Mutations in an antibody Fv against a clostridial DUF2922 protein

The target is a DUF2922 domain-containing protein from Clostridia.

Target sequence: MSKTLELIFVNTAGSKVTLRVAEPRDNLLESEVRAVMEQIVAKDIFTSPGGSLVGVAGARLVSRDVTEMDIV

Starting Fv, with the heavy chain (HC) and light chain (LC) each numbered sequentially: VH: QVQLVQSGAEVKKPGASVKLSCKASGYTFNLHWMHWVRQAPGQSLEWLGWIPPAIGLTQYSQKFQDRVTITRDTSARTSYMELSSLRSGDTAVYFCARESNPKNDMSYDYWGKGTLVTVSS VL: DIQMTQSPDSLAVSLGERATINCKSSQSLLGRYNGRNYLAWYQQKPGQPPKVLIYWASTRASGVPDRFSASGSGTDFTLTISSLQAADVAVYYCHQAGGQSDTFGQGTKVEIK

This is the structural model for those sequences.
């Protein structure tokens, strides 16, 4: 797993809530991400300790590189 | 014309896994969420999960979340559902269904014909 | 999960008579966003996939005959077939999309008396 798509929402309490998607597409469009996030909010189908997701705060691609050290 | 073409019937032994496919045509694949639903013989419809094809986020039924995996290949316009650790109670017809989009009514407006999975020893 | 309970489990109705199917949800299906109830009704005939009849609790899908109507809000919903025809013999399911997981009612089998 080299990349993660983070979807950042705001809940009713005003706190950030992040949903994570492993191995996102290489050709992912920002418009596609925004559209799905807006659908998630409109569906009102997720909850969190601070309440339902009520707004879109942002999205980001997170990359993790691992280099194995030769200690054996 | 919207079509959802599902893979052929499967016969499996208990403990095996099955991976079913649902190929979409006649619409923009990435704009409509895909759902998977099963129906055991003579029984009700049972929702397994959904996937928005654009981003691949999934949500699964609590009953199946340990055994079901839903994926898609956007270039092939195909969704997949894999069910592991099969048991006789998993014998059912498995449907893919497209969620209606333009009005966010969240109903399933087109369904595949279903794939029969039979689990027997 | 939101539990969906239909009643009756089966009913037999004479041709031309009214059939009424009820569906109750364990939680309100009224969407905060636009005031819509995320409740749909499906018809399923043997050997076929389900077909959507109603969405938003009361809106007929395209191509669905006028004899099908539906009402309800919150937790209580009703599907009505005003004059039963032979082609309406099927199993009917309510479906909720207002929760984190979708769920269906157990189904109501409609037969000719």
């Amino acid at each position: 797993m080299s990349k993660t798509l983070e979807l950042i929402f705001v809940n009713t309490a005003g706190s950030k809530v992040t949903l994570r998607v492993a191995e996102p597409r290489d050709n992912l469009l920002e418009s596609e991400v925004r559209a799905v996030m807006e659908q998630i909010v409109a569906k009102d189908i997720f909850t969190s300790p601070g309440g339902s997701l009520v707004g879109v705060a942002g999205a980001r691609l997170v990359s993790r590189d691992v280099t194995e050290m030769d200690i054996v | 014309q919207v079509q959802l073409v599902q893979s052929g019937a499967e016969v499996k032994k208990p403990g095996a896994s099955v991976k079913l496919s649902c190929k979409a045509s006649g619409y923009t694949f990435n704009l409509h969420w895909m759902h998977w639903v099963r129906q055991a013989p003579g029984q009700s419809l049972e929702w397994l999960g959904w996937i928005p094809p654009a981003i691949g986020l999934t949500q699964y039924s609590q009953k199946f979340q340990d055994r079901v995996t839903i994926t898609r290949d956007t270039s092939a316009r195909t969704s997949y559902m894999e069910l592991s650790s099969l048991r006789s109670g998993d014998t059912a017809v498995y449907f893919c269904a497209r969620e209606s989009n333009p009005k966010n009514d969240m109903s399933y407006d087109y369904w595949g014909k279903g794939t029969l999975v039979t689990v027997s020893s | 999960d939101i539990q969906m309970t239909q009643s009756p489990d089966s009913l037999a109705v004479s041709l031309g008579e009214r059939a009424t199917i009820n569906c109750k949800s364990s939680q309100s299906l009224l969407g905060r966003y636009n005031g819509r109830n995320y409740l749909a009704w499906y018809q399923q005939k043997p050997g076929q996939p389900p077909k959507v009849l109603i969405y938003w609790a009361s809106t007929r899908a395209s191509g669905v005959p006028d004899r099908f109507s539906a009402s309800g809000s919150g937790t209580d919903f009703t599907l009505t077939i005003s004059s039963l025809q032979a082609a309406d013999v099927a199993v009917y399911y309510c479906h909720q999309a207002g929760g984190q997981s979708d769920t269906f009612g157990q189904g109501t089998k409609v037969e000719i008396k």

All structures and binding effects described here come from computation, and none has been measured.

HC W33F ranks far worse than the starting design. In CDR-H1, Trp33 hydrogen bonds to Gln39 on the target's helix and packs against Gln39, Ile40 and Lys43. Phenylalanine picks up Val36 but gives up Ile40 and the hydrogen bond, while HC Trp50 leaves target Phe46. In this setting, the larger indole and its NH donor appear to help seat the loop.

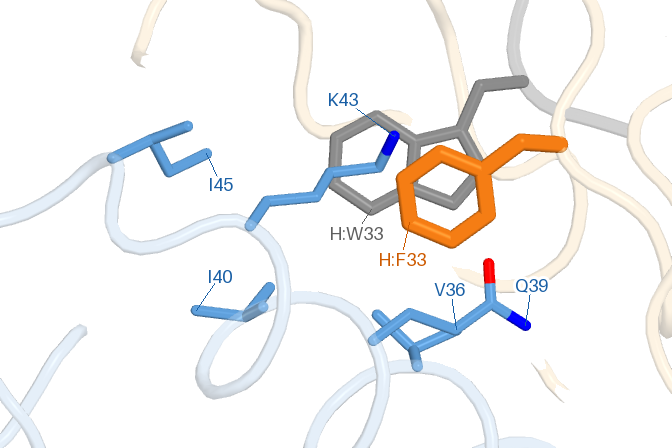
HC W33F beside target Val36, Gln39, Ile40, Lys43 and Ile45, with the old side chain in gray, the new in orange and target residues in blue. Here and below, any dashes link polar atoms that lie close in one sampled model; the text goes by what most predictions agree on, which may be fewer bonds.

HC E99R is predicted to weaken binding sharply. Glu99, in CDR-H3, forms a salt bridge with target Lys43, whereas the arginine variant cannot be placed reliably on the target. A long, positive side chain facing that lysine probably brings both repulsion and crowding.

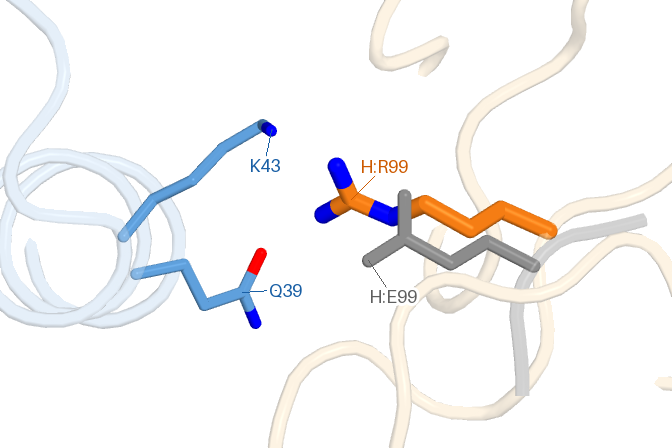
HC E99R with target Gln39 and Lys43.

With HC P53A, the design ranks worse. Pro53 in CDR-H2 only grazes target Arg25, and alanine makes no lasting contact. Nearby, however, HC Ile55 loses target Leu5 and Val33, which suggests that the proline's rigid ring holds the loop in shape for its neighbors.

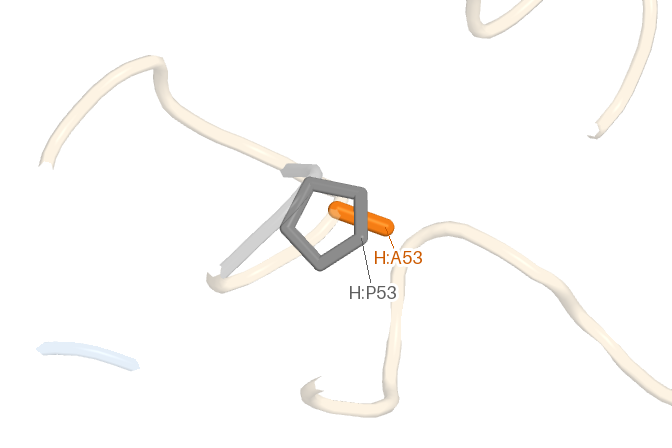
HC P53A, with no target residue close enough to draw.

Combining HC P52N, HC I55Y and LC G98L gives a far worse ranking. Pro52 and Ile55 in CDR-H2 both rest on target Val36, with Ile55 also reaching Leu5 and Val33, while Gly98 in CDR-L3 brushes Asp44. The variant has no dependable modelled pose. A polar amide and a bulky phenol may fit this hydrophobic patch poorly, but no single mutation can be blamed.

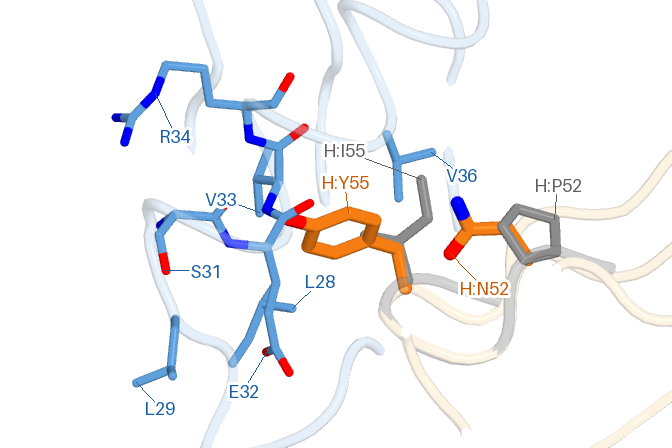
HC I55Y and P52N laid onto the earlier design's pose, near target Leu28, Glu32, Val33 and Val36.

HC A54T also ranks far worse. Ala54 in CDR-H2 lies against target Glu32 and hydrogen bonds to Arg25 through its backbone. With threonine, the placement of the Fv becomes uncertain. The backbone comes close to the target here, so there is probably little room for a branched side chain.

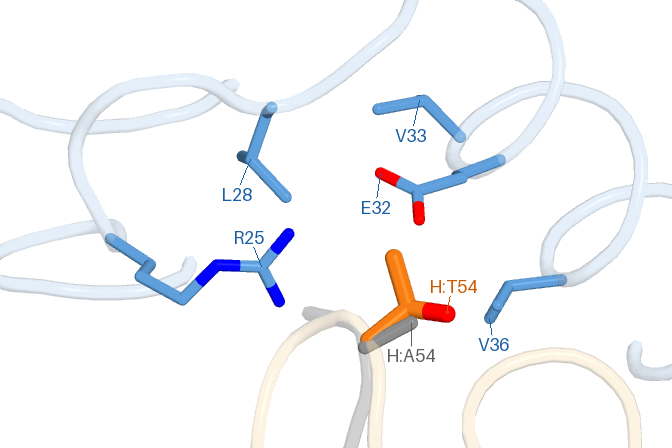
HC A54T among target Arg25, Leu28, Glu32, Val33 and Val36.

A variant carrying HC G56S, HC L57V and LC R32F is predicted to bind much more weakly. In the starting design, Leu57 of CDR-H2 packs on Val21 in a target strand, Gly56 skims the same residue, and Arg32 of CDR-L1 pairs with Asp44. No reliable complex emerges for the variant. Lost glycine flexibility, shorter hydrophobic reach and the missing charge could each contribute.

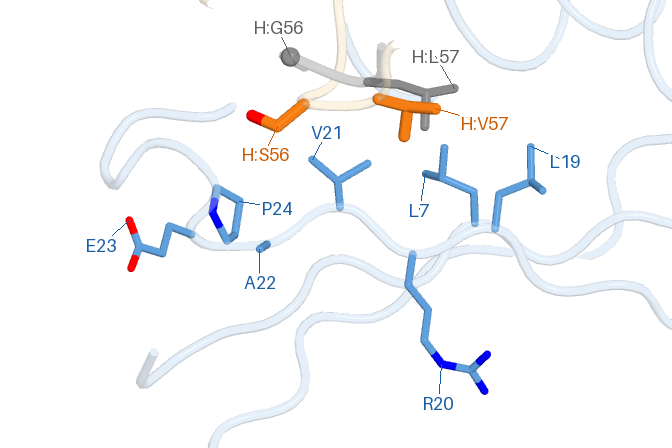
HC L57V and G56S laid onto the earlier design's pose, near target Leu7, Leu19 and Val21.

LC R32S, made alone, ranks worse. Serine replaces the salt bridge to target Asp44 with side-chain and backbone hydrogen bonds, and LC Tyr38 gains a hydrogen bond to the backbone of target Ala42. These neutral interactions apparently do not repay the loss of a charge pair in this design.

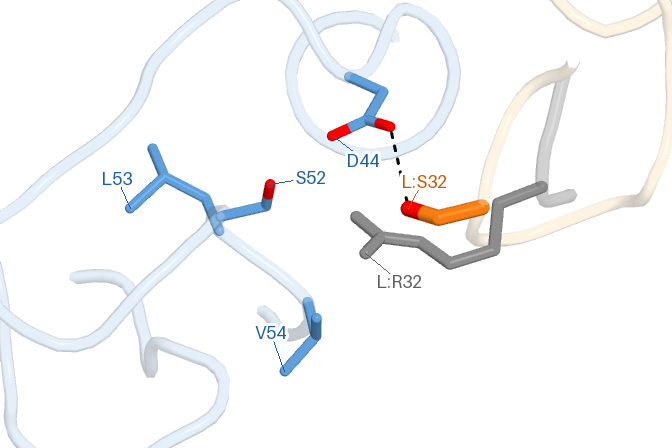
LC R32S with target Asp44, Ser52, Leu53 and Val54.

Together, HC E99L, HC N101Y and LC Q100A rank better, and this variant becomes the current lead. In CDR-H3, Leu99 gives up the salt bridge to target Lys43 and only brushes Gln39, while Tyr101 trades asparagine's hydrogen bond to Gln39 for packing on Ala35 and Gln39. In CDR-L3, Ala100 retains little of glutamine's contact with Ile45. HC Asn30 and Leu31 also settle against target Glu32. An aromatic ring lying along the helix is a plausible source of the gain, though none of these mutations is tested alone. The Glu99 salt bridge is evidently dispensable in this combination.

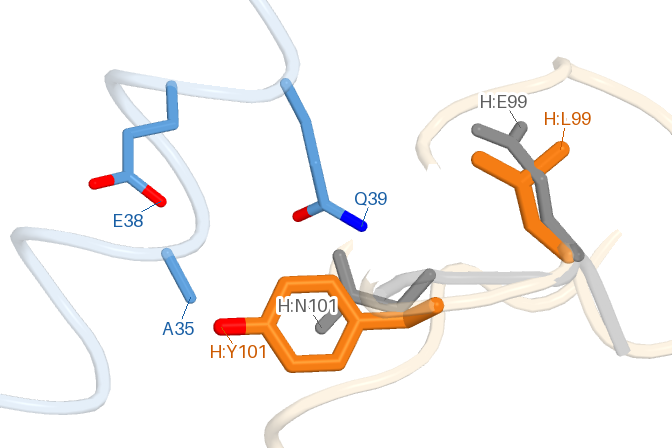
HC N101Y and E99L with target Ala35, Glu38 and Gln39, the old binder laid onto the new pose.

Added to the current lead, LC A97W is predicted to weaken binding greatly. Alanine and tryptophan at this CDR-L3 position both hydrogen bond to target Lys43 through the backbone, so the contacts do not explain the drop. The indole may simply be too large for the loop to accommodate.

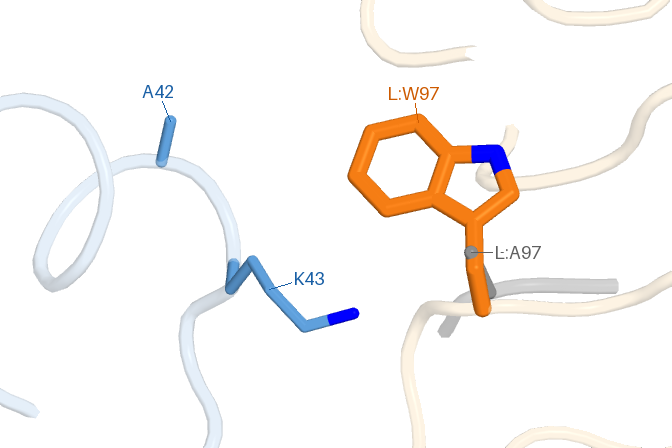
LC A97W with target Ala42 and Lys43.

LC A97P is predicted to strengthen binding and is carried forward into the current lead. Proline keeps the backbone hydrogen bond to target Lys43, and nearby LC Gly99 gains a backbone-to-backbone bond with that residue. HC Trp33 extends its packing to target Val36 and Ile45, although HC Thr74 loses a hydrogen bond to Arg25. A compact, rigid residue probably holds CDR-L3 in a shape that suits the lysine.

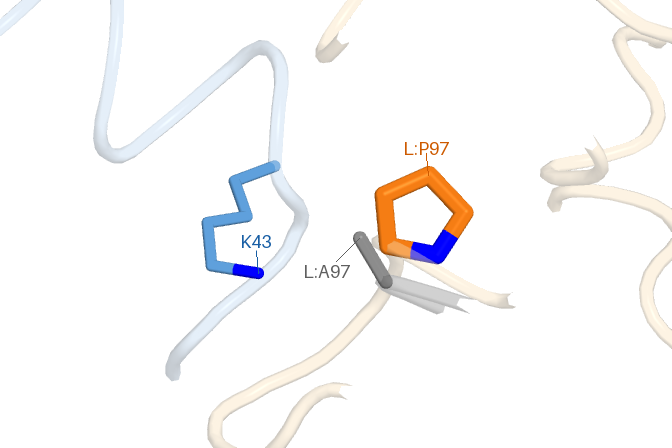
LC A97P with target Lys43.

Made again on the current lead, HC W33F ranks about the same and is not kept. Phenylalanine loses target Ile40 and Lys43 but holds Val36, Gln39 and Ile45, and hydrogen bonds to Gln39 through its backbone. HC Leu31 and Asn104 gain contacts with target Ala35 and Ala42. The mutation that is so costly in the starting design is tolerated here, perhaps because the surrounding loops now share more of the load.

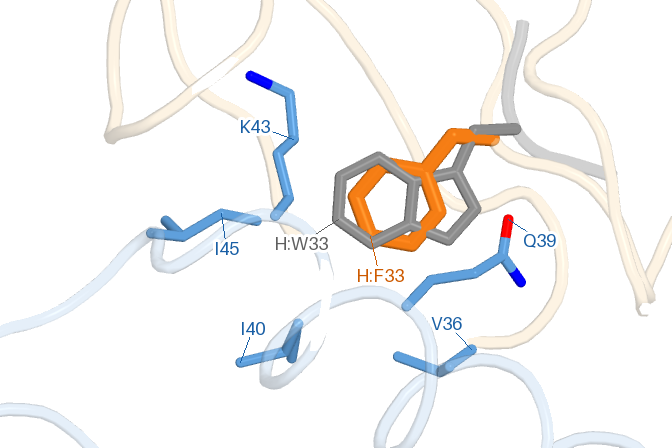
HC W33F in the current lead, with target Val36, Gln39, Ile40, Lys43 and Ile45.

HC W33F together with LC N34S and LC G98Y leaves the ranking essentially unchanged. Phe33 behaves as it does alone, and Ser34 in CDR-L1 drops asparagine's faint contact with target Ala42. Tyr98, replacing a glycine that grazes Lys43, packs on Asp44 and hydrogen bonds to it, but LC Tyr33 loses its bond to the backbone of target Val41. Gains and losses may cancel, and the current lead stands.

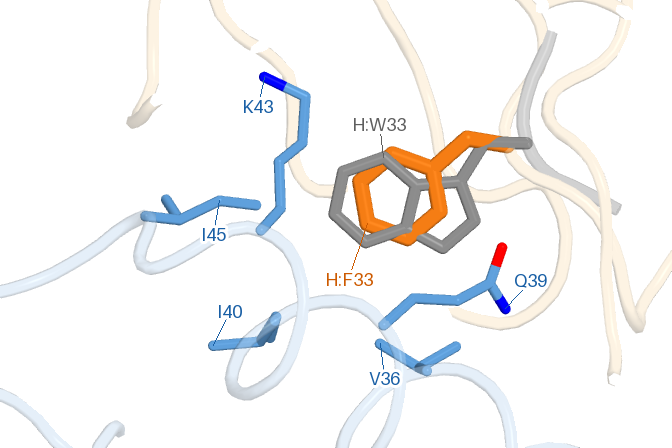
HC W33F from the combined variant, with target Val36, Gln39, Ile40, Lys43 and Ile45.

HC M106L makes little difference to predicted binding. Both side chains pack against Ala42 and Lys43 at the end of the target helix, so this CDR-H3 position seems to accept either hydrophobic shape. HC Trp33 and Pro52 lose target Val36, and HC Trp50 loses Lys43, at no evident cost. Methionine stays.

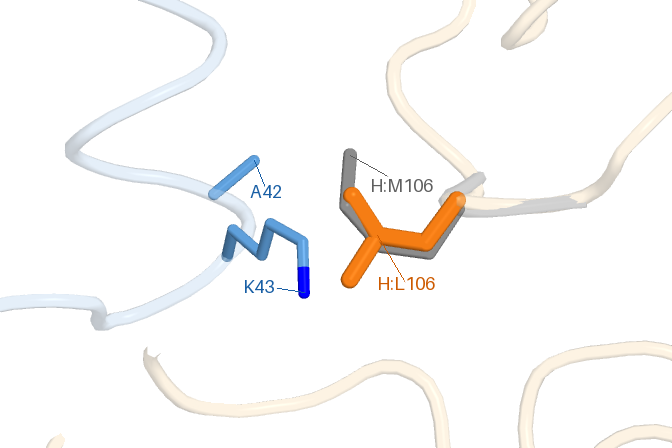
HC M106L with target Ala42 and Lys43.

HC L31D ranks far worse than the current lead. Leu31 in CDR-H1 packs on target Glu32 and hydrogen bonds to Gln39 through its backbone, while aspartate keeps only a glancing contact with Gln39. HC Asn30 loses its packing on Glu32 as well. A carboxylate beside that glutamate probably repels it, in addition to removing a nonpolar surface.

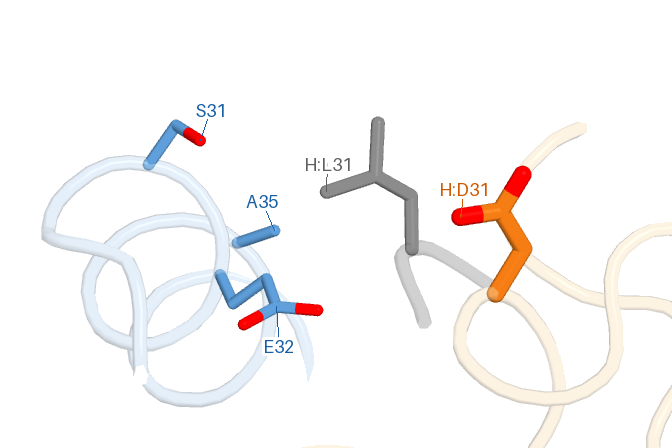
HC L31D with target Ser31, Glu32 and Ala35.

Predicted binding weakens markedly with HC L99A, LC G99S and LC A100H. HC Ala99 loses leucine's light contact with target Gln39, and LC His100 grazes Thr47 in place of Lys43 and Ile45. LC Ser99 packs on Asp44 but lacks glycine's backbone hydrogen bonds to Lys43, a loss only partly offset by a new bond from LC Gly98. LC Tyr33 and Tyr38 also release the target backbone. Disruption around Lys43 is a likely cause, though the mutations cannot be judged separately.

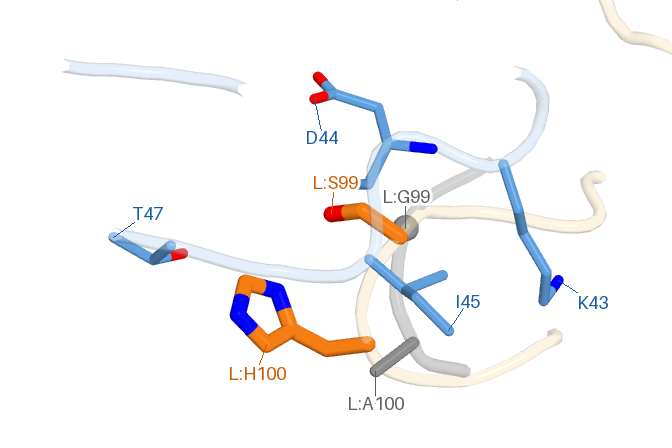
LC G99S and A100H with target Lys43, Asp44, Ile45 and Thr47.

The ranking holds about level with HC M34L. Neither methionine nor leucine at this CDR-H1 position makes a sustained contact with the target, so a conservative hydrophobic swap plausibly has little to act on. It is not adopted.

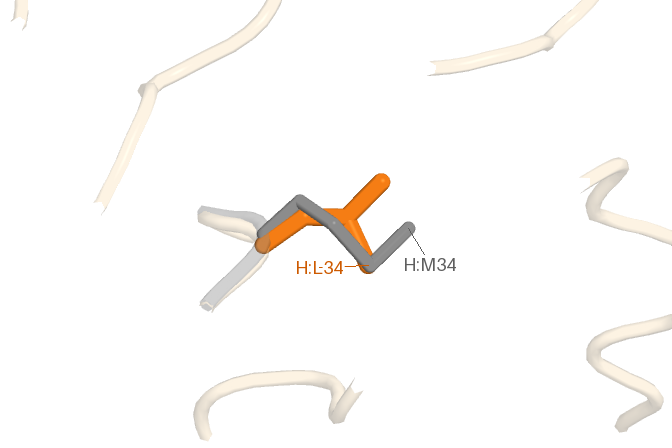
HC M34L, with no target residue near enough to show.

LC G98Y on its own ranks about the same as the current lead. Where glycine skims target Lys43, tyrosine again packs on Asp44 and hydrogen bonds to it. LC Tyr33 gains contact with target Thr12 but loses its hydrogen bond to Val41, and HC Leu31 loses its bond to Gln39. The new contacts appear to be paid for elsewhere.

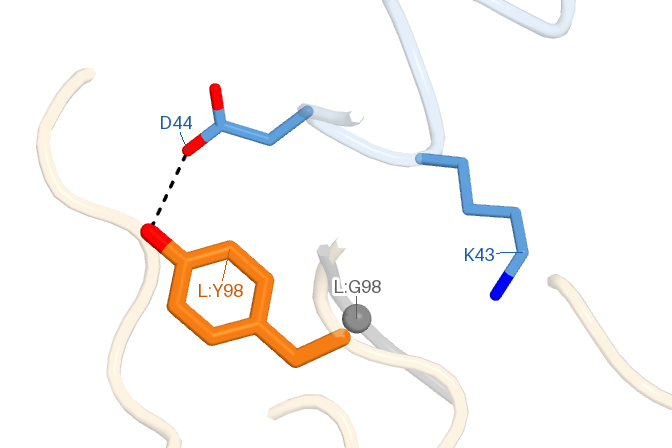
LC G98Y with target Lys43 and Asp44.

The best design overall is therefore the current lead, carrying HC E99L, HC N101Y, LC A97P and LC Q100A. It ranks better than the starting design, and its interface is predicted with confidence.

Final sequence: VH: QVQLVQSGAEVKKPGASVKLSCKASGYTFNLHWMHWVRQAPGQSLEWLGWIPPAIGLTQYSQKFQDRVTITRDTSARTSYMELSSLRSGDTAVYFCARLSYPKNDMSYDYWGKGTLVTVSS VL: DIQMTQSPDSLAVSLGERATINCKSSQSLLGRYNGRNYLAWYQQKPGQPPKVLIYWASTRASGVPDRFSASGSGTDFTLTISSLQAADVAVYYCHQPGGASDTFGQGTKVEIK

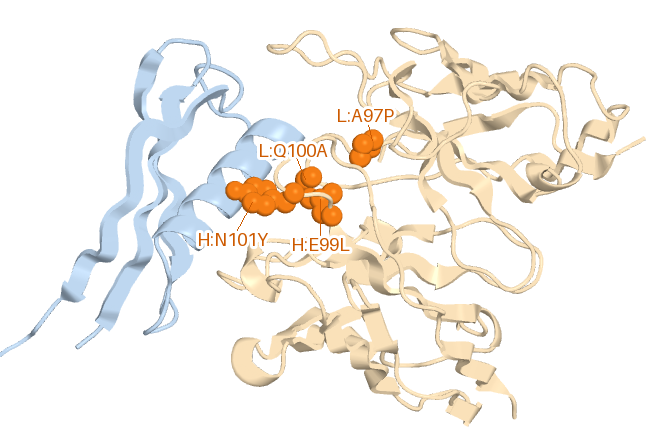
The final complex, with the target in pale blue, the binder in pale orange and side chains that differ from the start as orange spheres.

The predictions favor a binder that covers the target helix from Glu32 to Lys43 with mostly hydrophobic and aromatic side chains. HC Leu31 suits Glu32, and an aromatic residue at HC 33 covers Val36, Gln39 and Ile45, with tryptophan the safer choice across backgrounds. HC Tyr101, introduced as part of a combination, lies on Ala35 and Gln39 and hydrogen bonds to Glu38 in the final model. Methionine or leucine serves at HC 106. Near target Arg25, Val21 and Val36, the predictions favor leaving CDR-H2 intact, particularly Pro53 and the small Ala54.

Target Lys43 is the other focus. In the final model it is flanked by HC Trp33, Trp50 and Met106, hydrogen bonded by the backbones of LC Pro97 and Gly99, and paired with LC Asp102, while LC Tyr33 and Tyr38 bind the adjacent target backbone. That arrangement appears to want a compact, rigid residue at LC 97 and probably glycine at LC 99. The predictions argue against an acid at HC 31, arginine at HC 99, branching at HC 54 and bulk at LC 97. Serine at LC 32 also ranks below arginine in the starting design, and extra contact with Asp44 from LC 98 brings no predicted gain.